Scientist: The starting design is a nanobody against a dinitrogenase iron-molybdenum cofactor biosynthesis domain-containing protein from Ancylomarina.

The target sequence is MIAAIPVMSDTNEAQLSSKFARSPYFVLVDKSKKVYRFVKNPFANDEKGVGPKILTLLCQDNGVDAFIAFELGLKLQQLAKAKGLQFIILNENKKQLSDILKLMGID

The nanobody sequence is QVQLQESGGGLVQAGGSLRLSCAASGSILDIGAMGWYRQAPGKQRELVAVIDGDFELYADSVKGRFTISRDNAKNTVYLQMDSLRPEDTAVYYCNAQDYGEDFKFYWGQGTQVTVSS

Modelled complex:
């Protein structure tokens, strides 16, 4: 199972992005193997159609099957549900990437 | 509309155990993630645990002591709390994310957990 987390930079101290589809980076976390890697979002500045492009990048190209974020826009929620993706919206806004990794059991 | 009803809170001595339950009822379309948050006096509400399918998240402060589980047929989430400490004293709130038409968050009324030394 691979989860995608939207982050503002490609470091372990990264803040989570408040914009999922337009996040500069994503962290792809394999919870079972307890590893993660960063992926740059080439569509962050596209004018239109970012949601479907992000779904292709994360799910089809990188095997992501879950999203974890503080916020997920309604349109992207609808698209994710239609494709059978899980998404978990955390009702906390002060955590950084390292904190989310700890929630997943990754130190 | 979805209603969440917590039960199982109470007073327990340190080192003891409690099991919280939260049943979702009402016009349930598609309940996704469910979980538990807690709020101690004078503190901000904090995440305790969340479950969605096989995916479980735990706050570092409860890892190894608390176990979240879910009965999807009953739309009920449980929190098994072992090795309880005085700092676990809080009101525990059930949360559910409805993936229905409006993708709403629902909250229970809360259940008090008090851990004495």
């Amino acid at each position: 199972m691979i989860a995608a987390i939207p982050v503002m930079s490609d470091t372990n101290e990264a803040q989570l992005s408040s914009k999922f589809a337009r996040s500069p980076y994503f962290v792809l976390v394999d919870k079972s193997k307890k590893v993660y890697r960063f992926v740059k979002n080439p569509f962050a500045n596209d004018e239109k159609g970012v949601g479907p492009k992000i779904l292709t990048l994360l799910c089809q190209d990188n095997g992501v099957d879950a999203f974890i974020a503080f916020e997920l826009g309604l349109k992207l929620q609808q698209l994710a549900k239609a494709k059978g993706l899980q998404f978990i919206i955390l009702n906390e806004n002060k955590k950084q990437l390292s904190d989310i990794l700890k929630l997943m059991g990754i130190d | 509309q979805v209603q969440l009803q917590e039960s199982g809170g109470g007073l327990v001595q340190a080192g003891g155990s409690l099991r919280l339950s939260c049943a979702a009822s009402g016009s349930i379309l598609d309940i996704g993630a469910m979980g538990w948050y807690r709020q101690a006096p004078g503190k901000q509400r904090e995440l305790v645990a969340v479950i969605d399918g096989d995916f479980e998240l735990y706050a570092d402060s409860v890892k190894g002591r608390f176990t979240i589980s879910r009965d999807n047929a009953k739309n009920t989430v449980y929190l098994q709390m072992d090795s309880l400490r005085p700092e676990d004293t809080a009101v525990y709130y059930c949360n559910a994310q409805d993936y229905g038409e409006d993708f709403k968050f629902y909250w229970g009324q809360g259940t008090q957990v008090t851990v004495s030394s």

Numbering each chain sequentially, without an antibody scheme, how does it sit?

Colleague: Its CDR2 and CDR3 loops flank the target's Q86 to I89 strand. Binder F55 and L57 cover hydrophobic patches around target I88 and L103, while binder F103 leans on the helix bearing target Q77 and K81. The framework meets target N91 and E92. All structures and outcomes here are computed, with no experimental check.

Scientist: What happens to binding with G53->I?

Colleague: It's predicted to improve, making this the incumbent, our best so far. Glycine only grazes target Q86, whereas isoleucine rests against it, and binder D52 and D54 gain hydrogen bonds to that strand. The bulkier residue may steady CDR2.

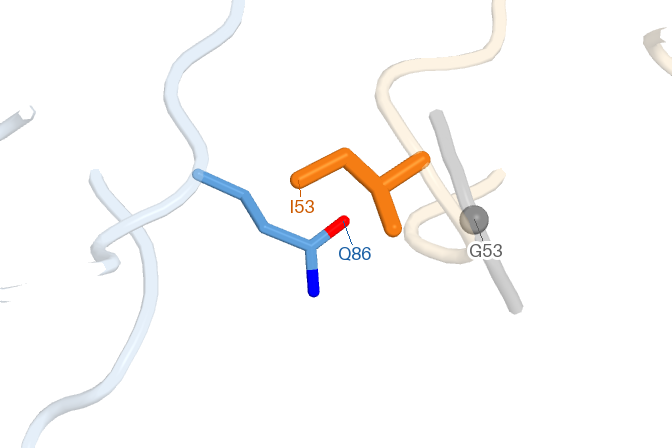
G53->I beside target Q86, with the old side chain gray, the new one orange and the target blue. Throughout, dashed lines are the polar contacts of just the one model drawn; only those that persist from model to model count as bonds in the text.

Scientist: How would binding shift with V50->W and F105->H?

Colleague: It would likely weaken sharply, so we keep neither. Valine lies against target I88, and phenylalanine against target I89 and N91. The variant has no reliable placement; tryptophan might crowd the strand, but either swap could be responsible.

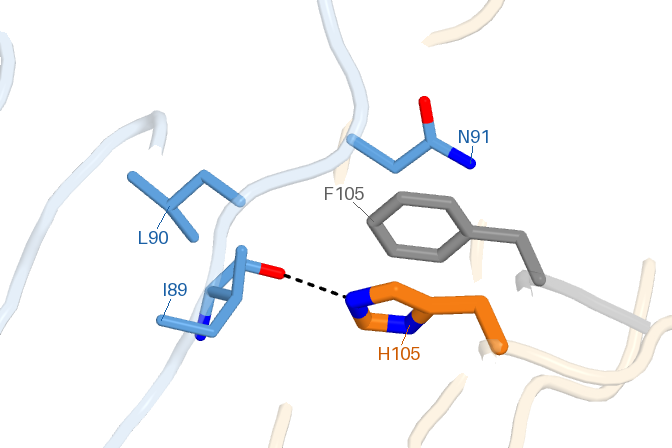
F105->H with target I89, L90 and N91.

Scientist: Does F55->L bind less or more avidly than the incumbent?

Colleague: More avidly, by prediction, and it takes over. Leucine gives up target K31, A66 and M104 but holds M1, I68, Q86 and I88. It perhaps fits this hydrophobic patch better than a rigid ring.

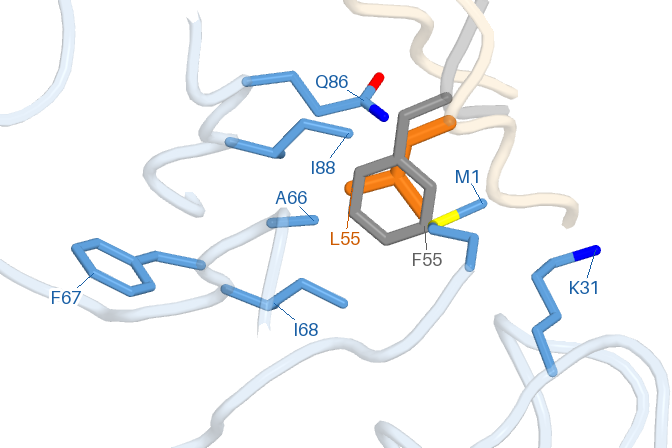
F55->L with target M1, I68, Q86 and I88.

Scientist: What if we go with L57->V and Y58->W?

Colleague: Predicted binding gets weaker, and the incumbent stays. Tryptophan preserves the backbone hydrogen bond to target L103, but the shorter valine no longer reaches target I68 or M104. That loss is a plausible cause, though untested alone.

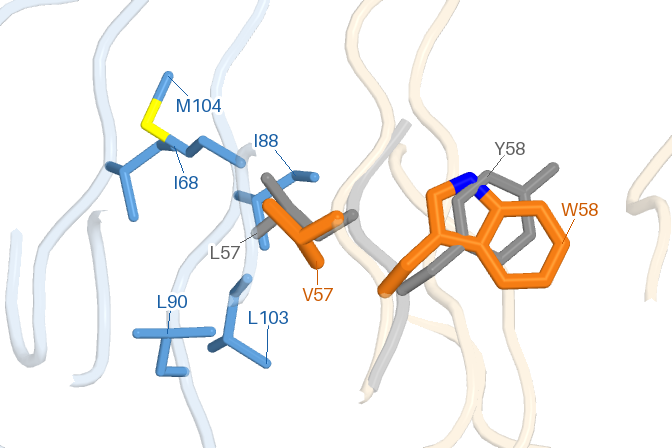
L57->V and Y58->W with target I68, L103 and M104.

Scientist: How would binding respond to L55->V and Q97->L?

Colleague: It would probably weaken greatly, so both are dropped. No trustworthy pose emerges. Valine may fall short of the patch around target I68, and leucine cannot replace glutamine's hydrogen bond to the backbone of target I89.

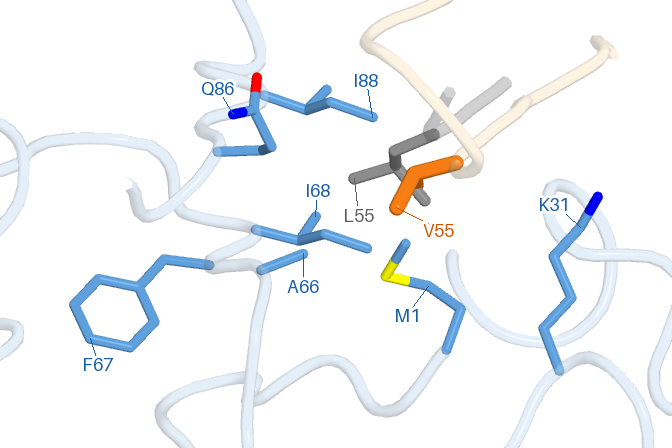
L55->V with target M1, I68, Q86 and I88.

Scientist: Is Y58->K a less or more avid binder?

Colleague: More avid in the prediction, and it becomes the incumbent. Either residue bonds to target L103 through its backbone. Binder L55 picks up target A66 and F87, but the contacts don't clearly explain why lysine helps.

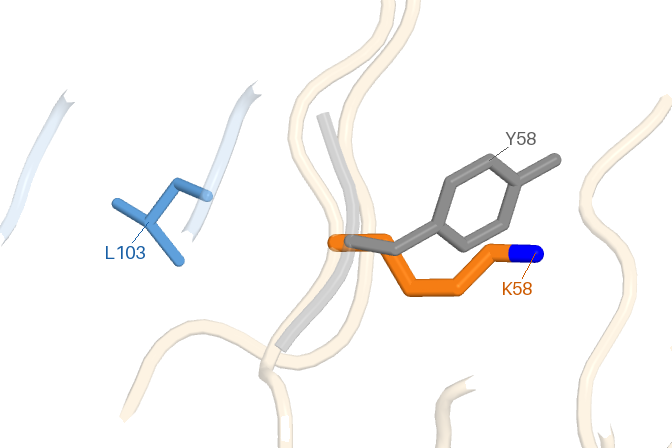
Y58->K beside target L103.

Scientist: What happens with F103->L?

Colleague: Nothing really; predicted binding is roughly unchanged, and phenylalanine stays. In this incumbent the ring touches target Q77 and I89. Leucine keeps only I89, suggesting that a smaller hydrophobic group suffices here.

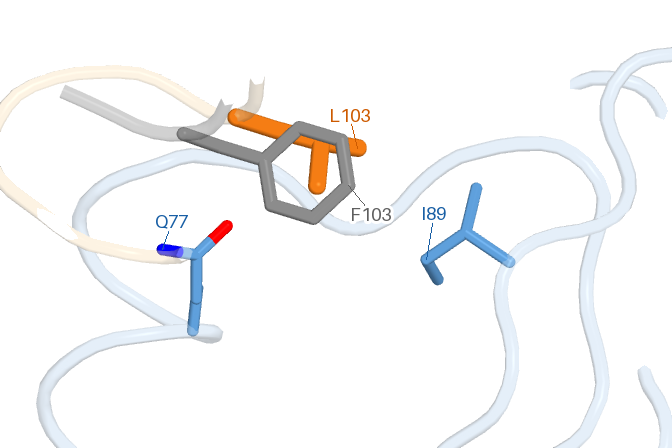
F103->L with target Q77 and I89.

Scientist: How would Y99->F with F105->Q shift binding?

Colleague: It would probably strengthen, and both carry forward. Position 99 loses its hydroxyl's bond to the backbone of target F87, but adds contact with target Q77 and I89 and a backbone bond to K81. Glutamine trades the ring's packing on target I89 and N91 for a hydrogen bond to N91. Either swap could be helping.

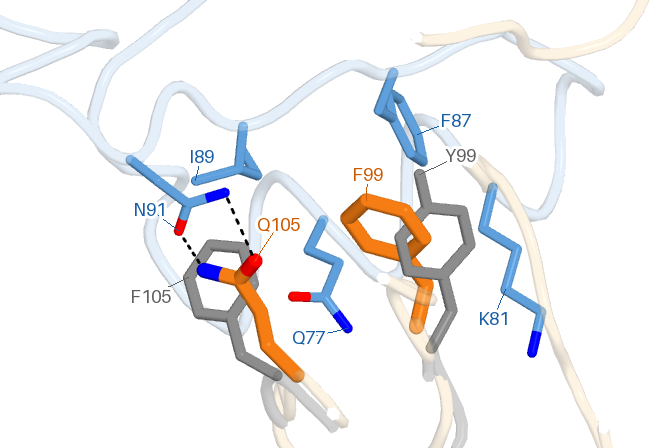
Y99->F and F105->Q with target Q77, K81, F87, I89 and N91.

Scientist: Do D52->N and F99->I make it less or more avid?

Colleague: More avid, as modelled, giving a new incumbent. Asparagine bonds to the backbone of target F87 just as aspartate does. Isoleucine lets go of target Q77 and I89 but retains F87 and K81. Binder Y37 and I53 gain hydrogen bonds, so the whole interface may settle differently.

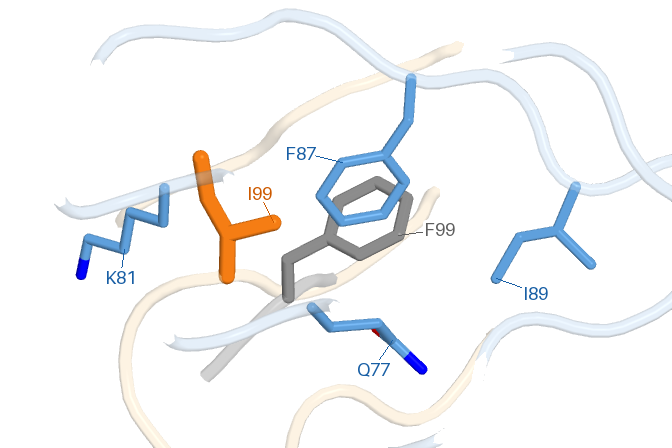
F99->I with target Q77, K81, F87 and I89.

Scientist: What do D54->R and Q97->H do to binding?

Colleague: Predicted binding hardly moves, so neither is adopted. Arginine still touches target M1 and Q86 but lacks aspartate's hydrogen bonding to Q86. Histidine preserves the bond to target Q77 and adds contact with I89, which might compensate.

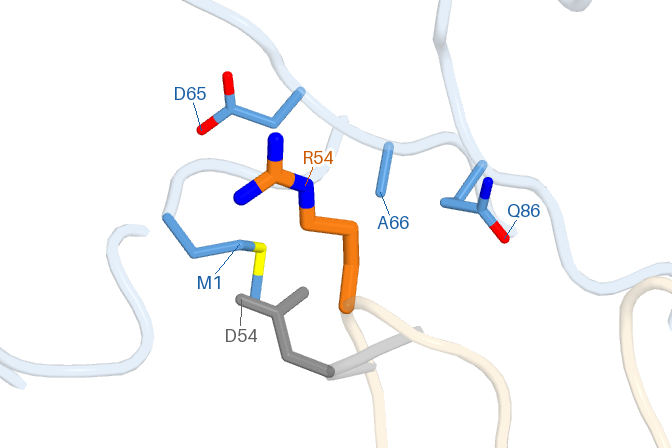
D54->R with target M1, D65 and Q86.

Scientist: How would binding change with I99->Y and F103->T?

Colleague: It would likely weaken, and the incumbent stands. Tyrosine bonds to target F87 instead of K81. Binder F103 by now lies along target L74, Q77, Q78 and K81; threonine hydrogen-bonds to Q77 and touches I89, leaving much of that helix uncovered. Both changes may cost something.

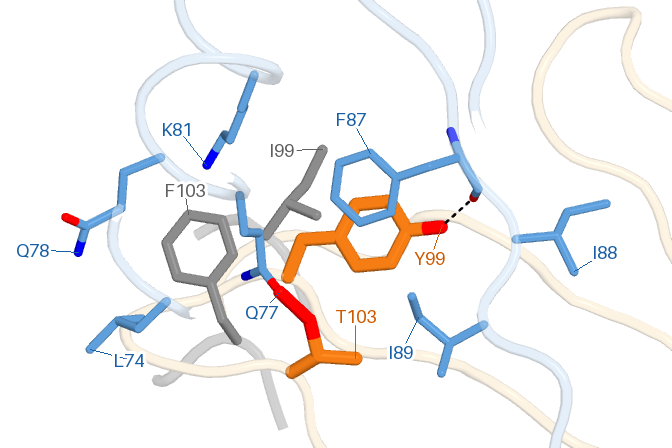
F103->T and I99->Y with target L74, Q77, K81 and F87.

Scientist: Does the variant with D54->L and Q105->E bind less or more avidly?

Colleague: Far less avidly, by prediction, so it's discarded. Leucine loses the hydrogen bonding to target Q86 and puts a greasy group against target D65. Glutamate holds target N91 but, lacking glutamine's amide donor, cannot bond to the backbone of target I89. The blame can't be divided.

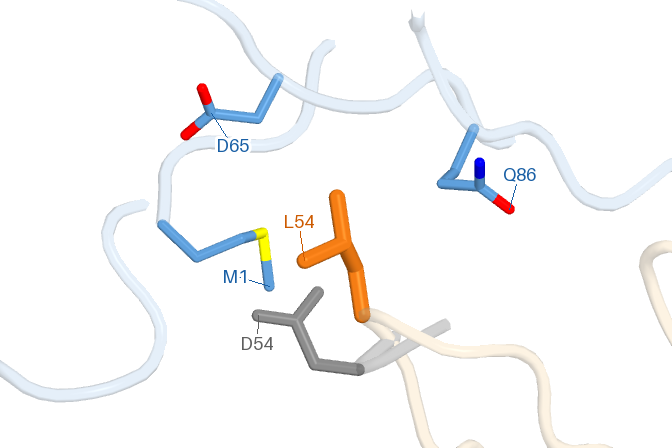
D54->L with target M1, D65 and Q86.

Scientist: What happens if we take A59->S?

Colleague: Predicted binding stays about level, and we keep alanine. Both residues merely brush target L103, so the hydroxyl apparently has little to do.

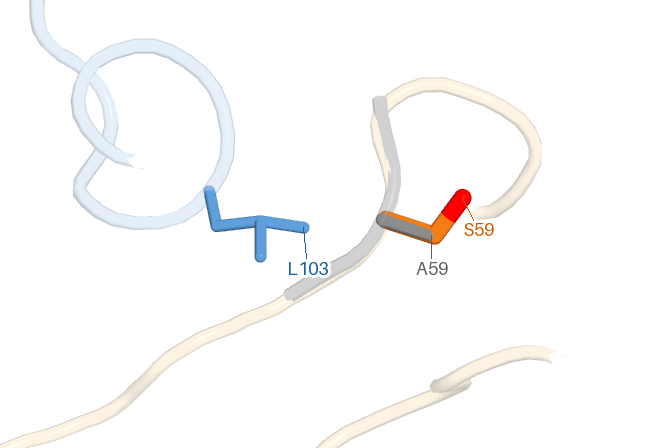
A59->S beside target L103.

Scientist: How would binding shift with Q105->D?

Colleague: It would likely weaken, so glutamine remains. Glutamine hydrogen-bonds to target N91 and the backbone of target I89, while aspartate scarcely reaches N91. This single swap suggests that the amide's length and donor group are useful.

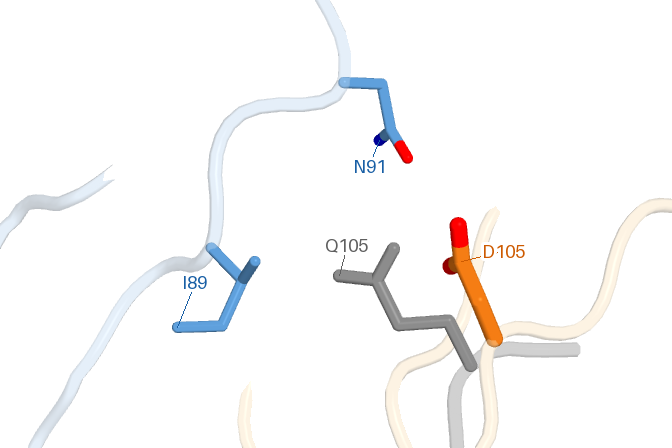
Q105->D with target I89 and N91.

Scientist: Is I99->G less or more avid than the incumbent?

Colleague: Less avid in the model, so isoleucine stays. The backbone bond to target K81 survives, but this position no longer covers target F87. Binder Q97 and Q105 also change their hydrogen bonding, so glycine may loosen CDR3.

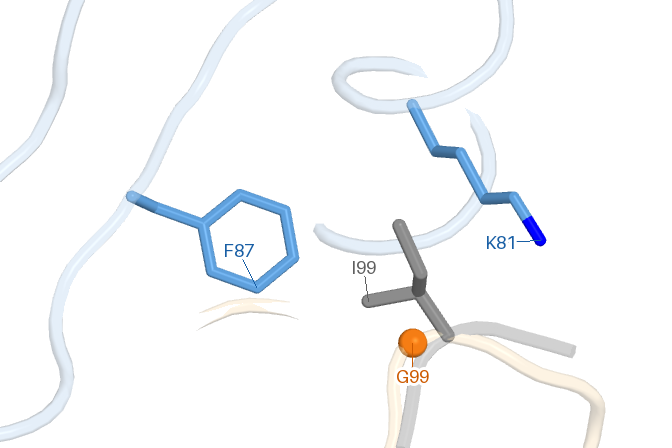
I99->G with target K81 and F87.

Scientist: What happens with D54->W and A59->F?

Colleague: Predicted binding gets much weaker, and neither is kept. Tryptophan touches target Q86 without hydrogen bonding and loses M1. Phenylalanine reaches target I68, L103 and M104, yet binder N52 and I53 lose contacts with target Q86. The added bulk may displace CDR2.

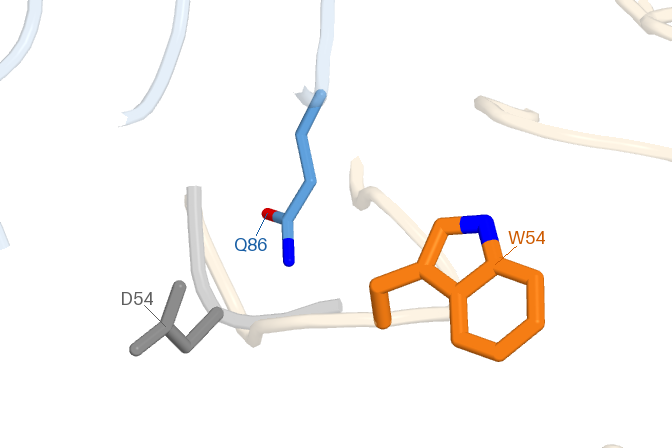
D54->W beside target Q86, with the old binder laid onto the new pose.

Scientist: How would binding respond to N52->D?

Colleague: It would probably not shift, and asparagine stays. Both touch target Q86 and bond to the backbone of target F87. That points to F99->I as the source of their earlier joint gain.

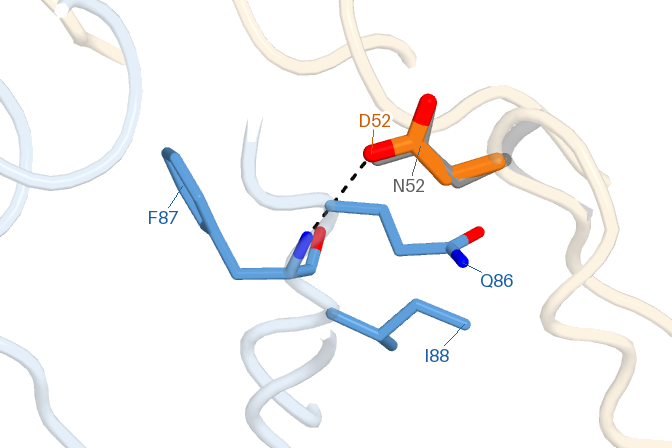
N52->D with target Q86, F87 and I88.

Scientist: Do L55->F and L57->S make it less or more avid?

Colleague: Far less avid, as predicted, so the incumbent holds. The variant has no dependable pose. Phenylalanine at 55 docks in earlier designs, so I suspect serine, which is too small and polar to replace leucine against target I68, I88, L103 and M104. The swaps aren't separated, though.

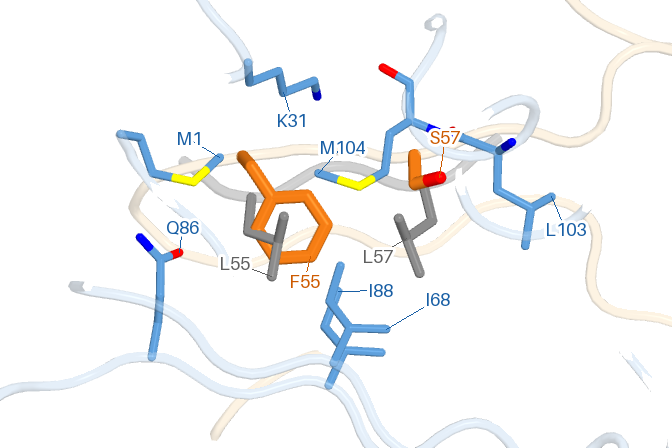
L55->F and L57->S laid onto the earlier design's pose, with target I68, I88, L103 and M104.

Scientist: Which design comes out best?

Colleague: The incumbent from the ninth trial, carrying D52->N, G53->I, F55->L, Y58->K, Y99->I and F105->Q. It has a confidently modelled interface and is predicted to bind far better than the start.

Its sequence is QVQLQESGGGLVQAGGSLRLSCAASGSILDIGAMGWYRQAPGKQRELVAVINIDLELKADSVKGRFTISRDNAKNTVYLQMDSLRPEDTAVYYCNAQDIGEDFKQYWGQGTQVTVSS

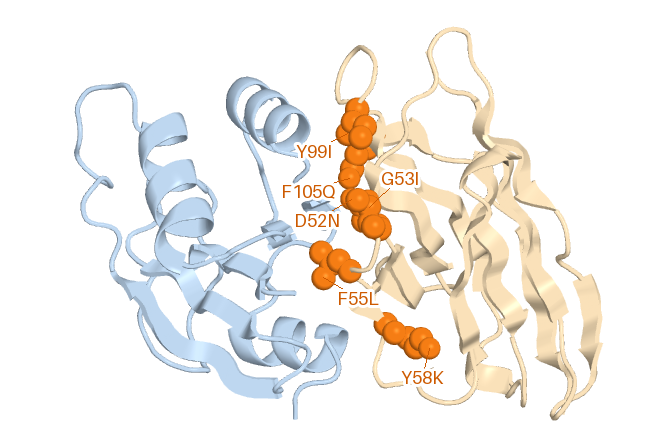
The final complex, with the target pale blue, the binder pale orange and changed side chains as orange spheres.

Scientist: So what does this target want from a binder?

Colleague: The predictions favor hydrogen bonds along its Q86 to N91 stretch, with hydrophobic cover on either side. In binder CDR2, that means asparagine or aspartate at 52, isoleucine at 53, and leucines at 55 and 57 over target I68 and I88. Lysine is favored at 58, although its bond comes from the backbone. In CDR3, they favor isoleucine at 99 against target F87, a sizeable hydrophobic residue at 103, and glutamine at 105 for target I89 and N91.

They argue against glycine at 99 and aspartate at 105. From paired swaps, and so less certainly, they also discourage shortening 55 or 57, large hydrophobic groups at 54, and aromatic bulk at 50 or 59.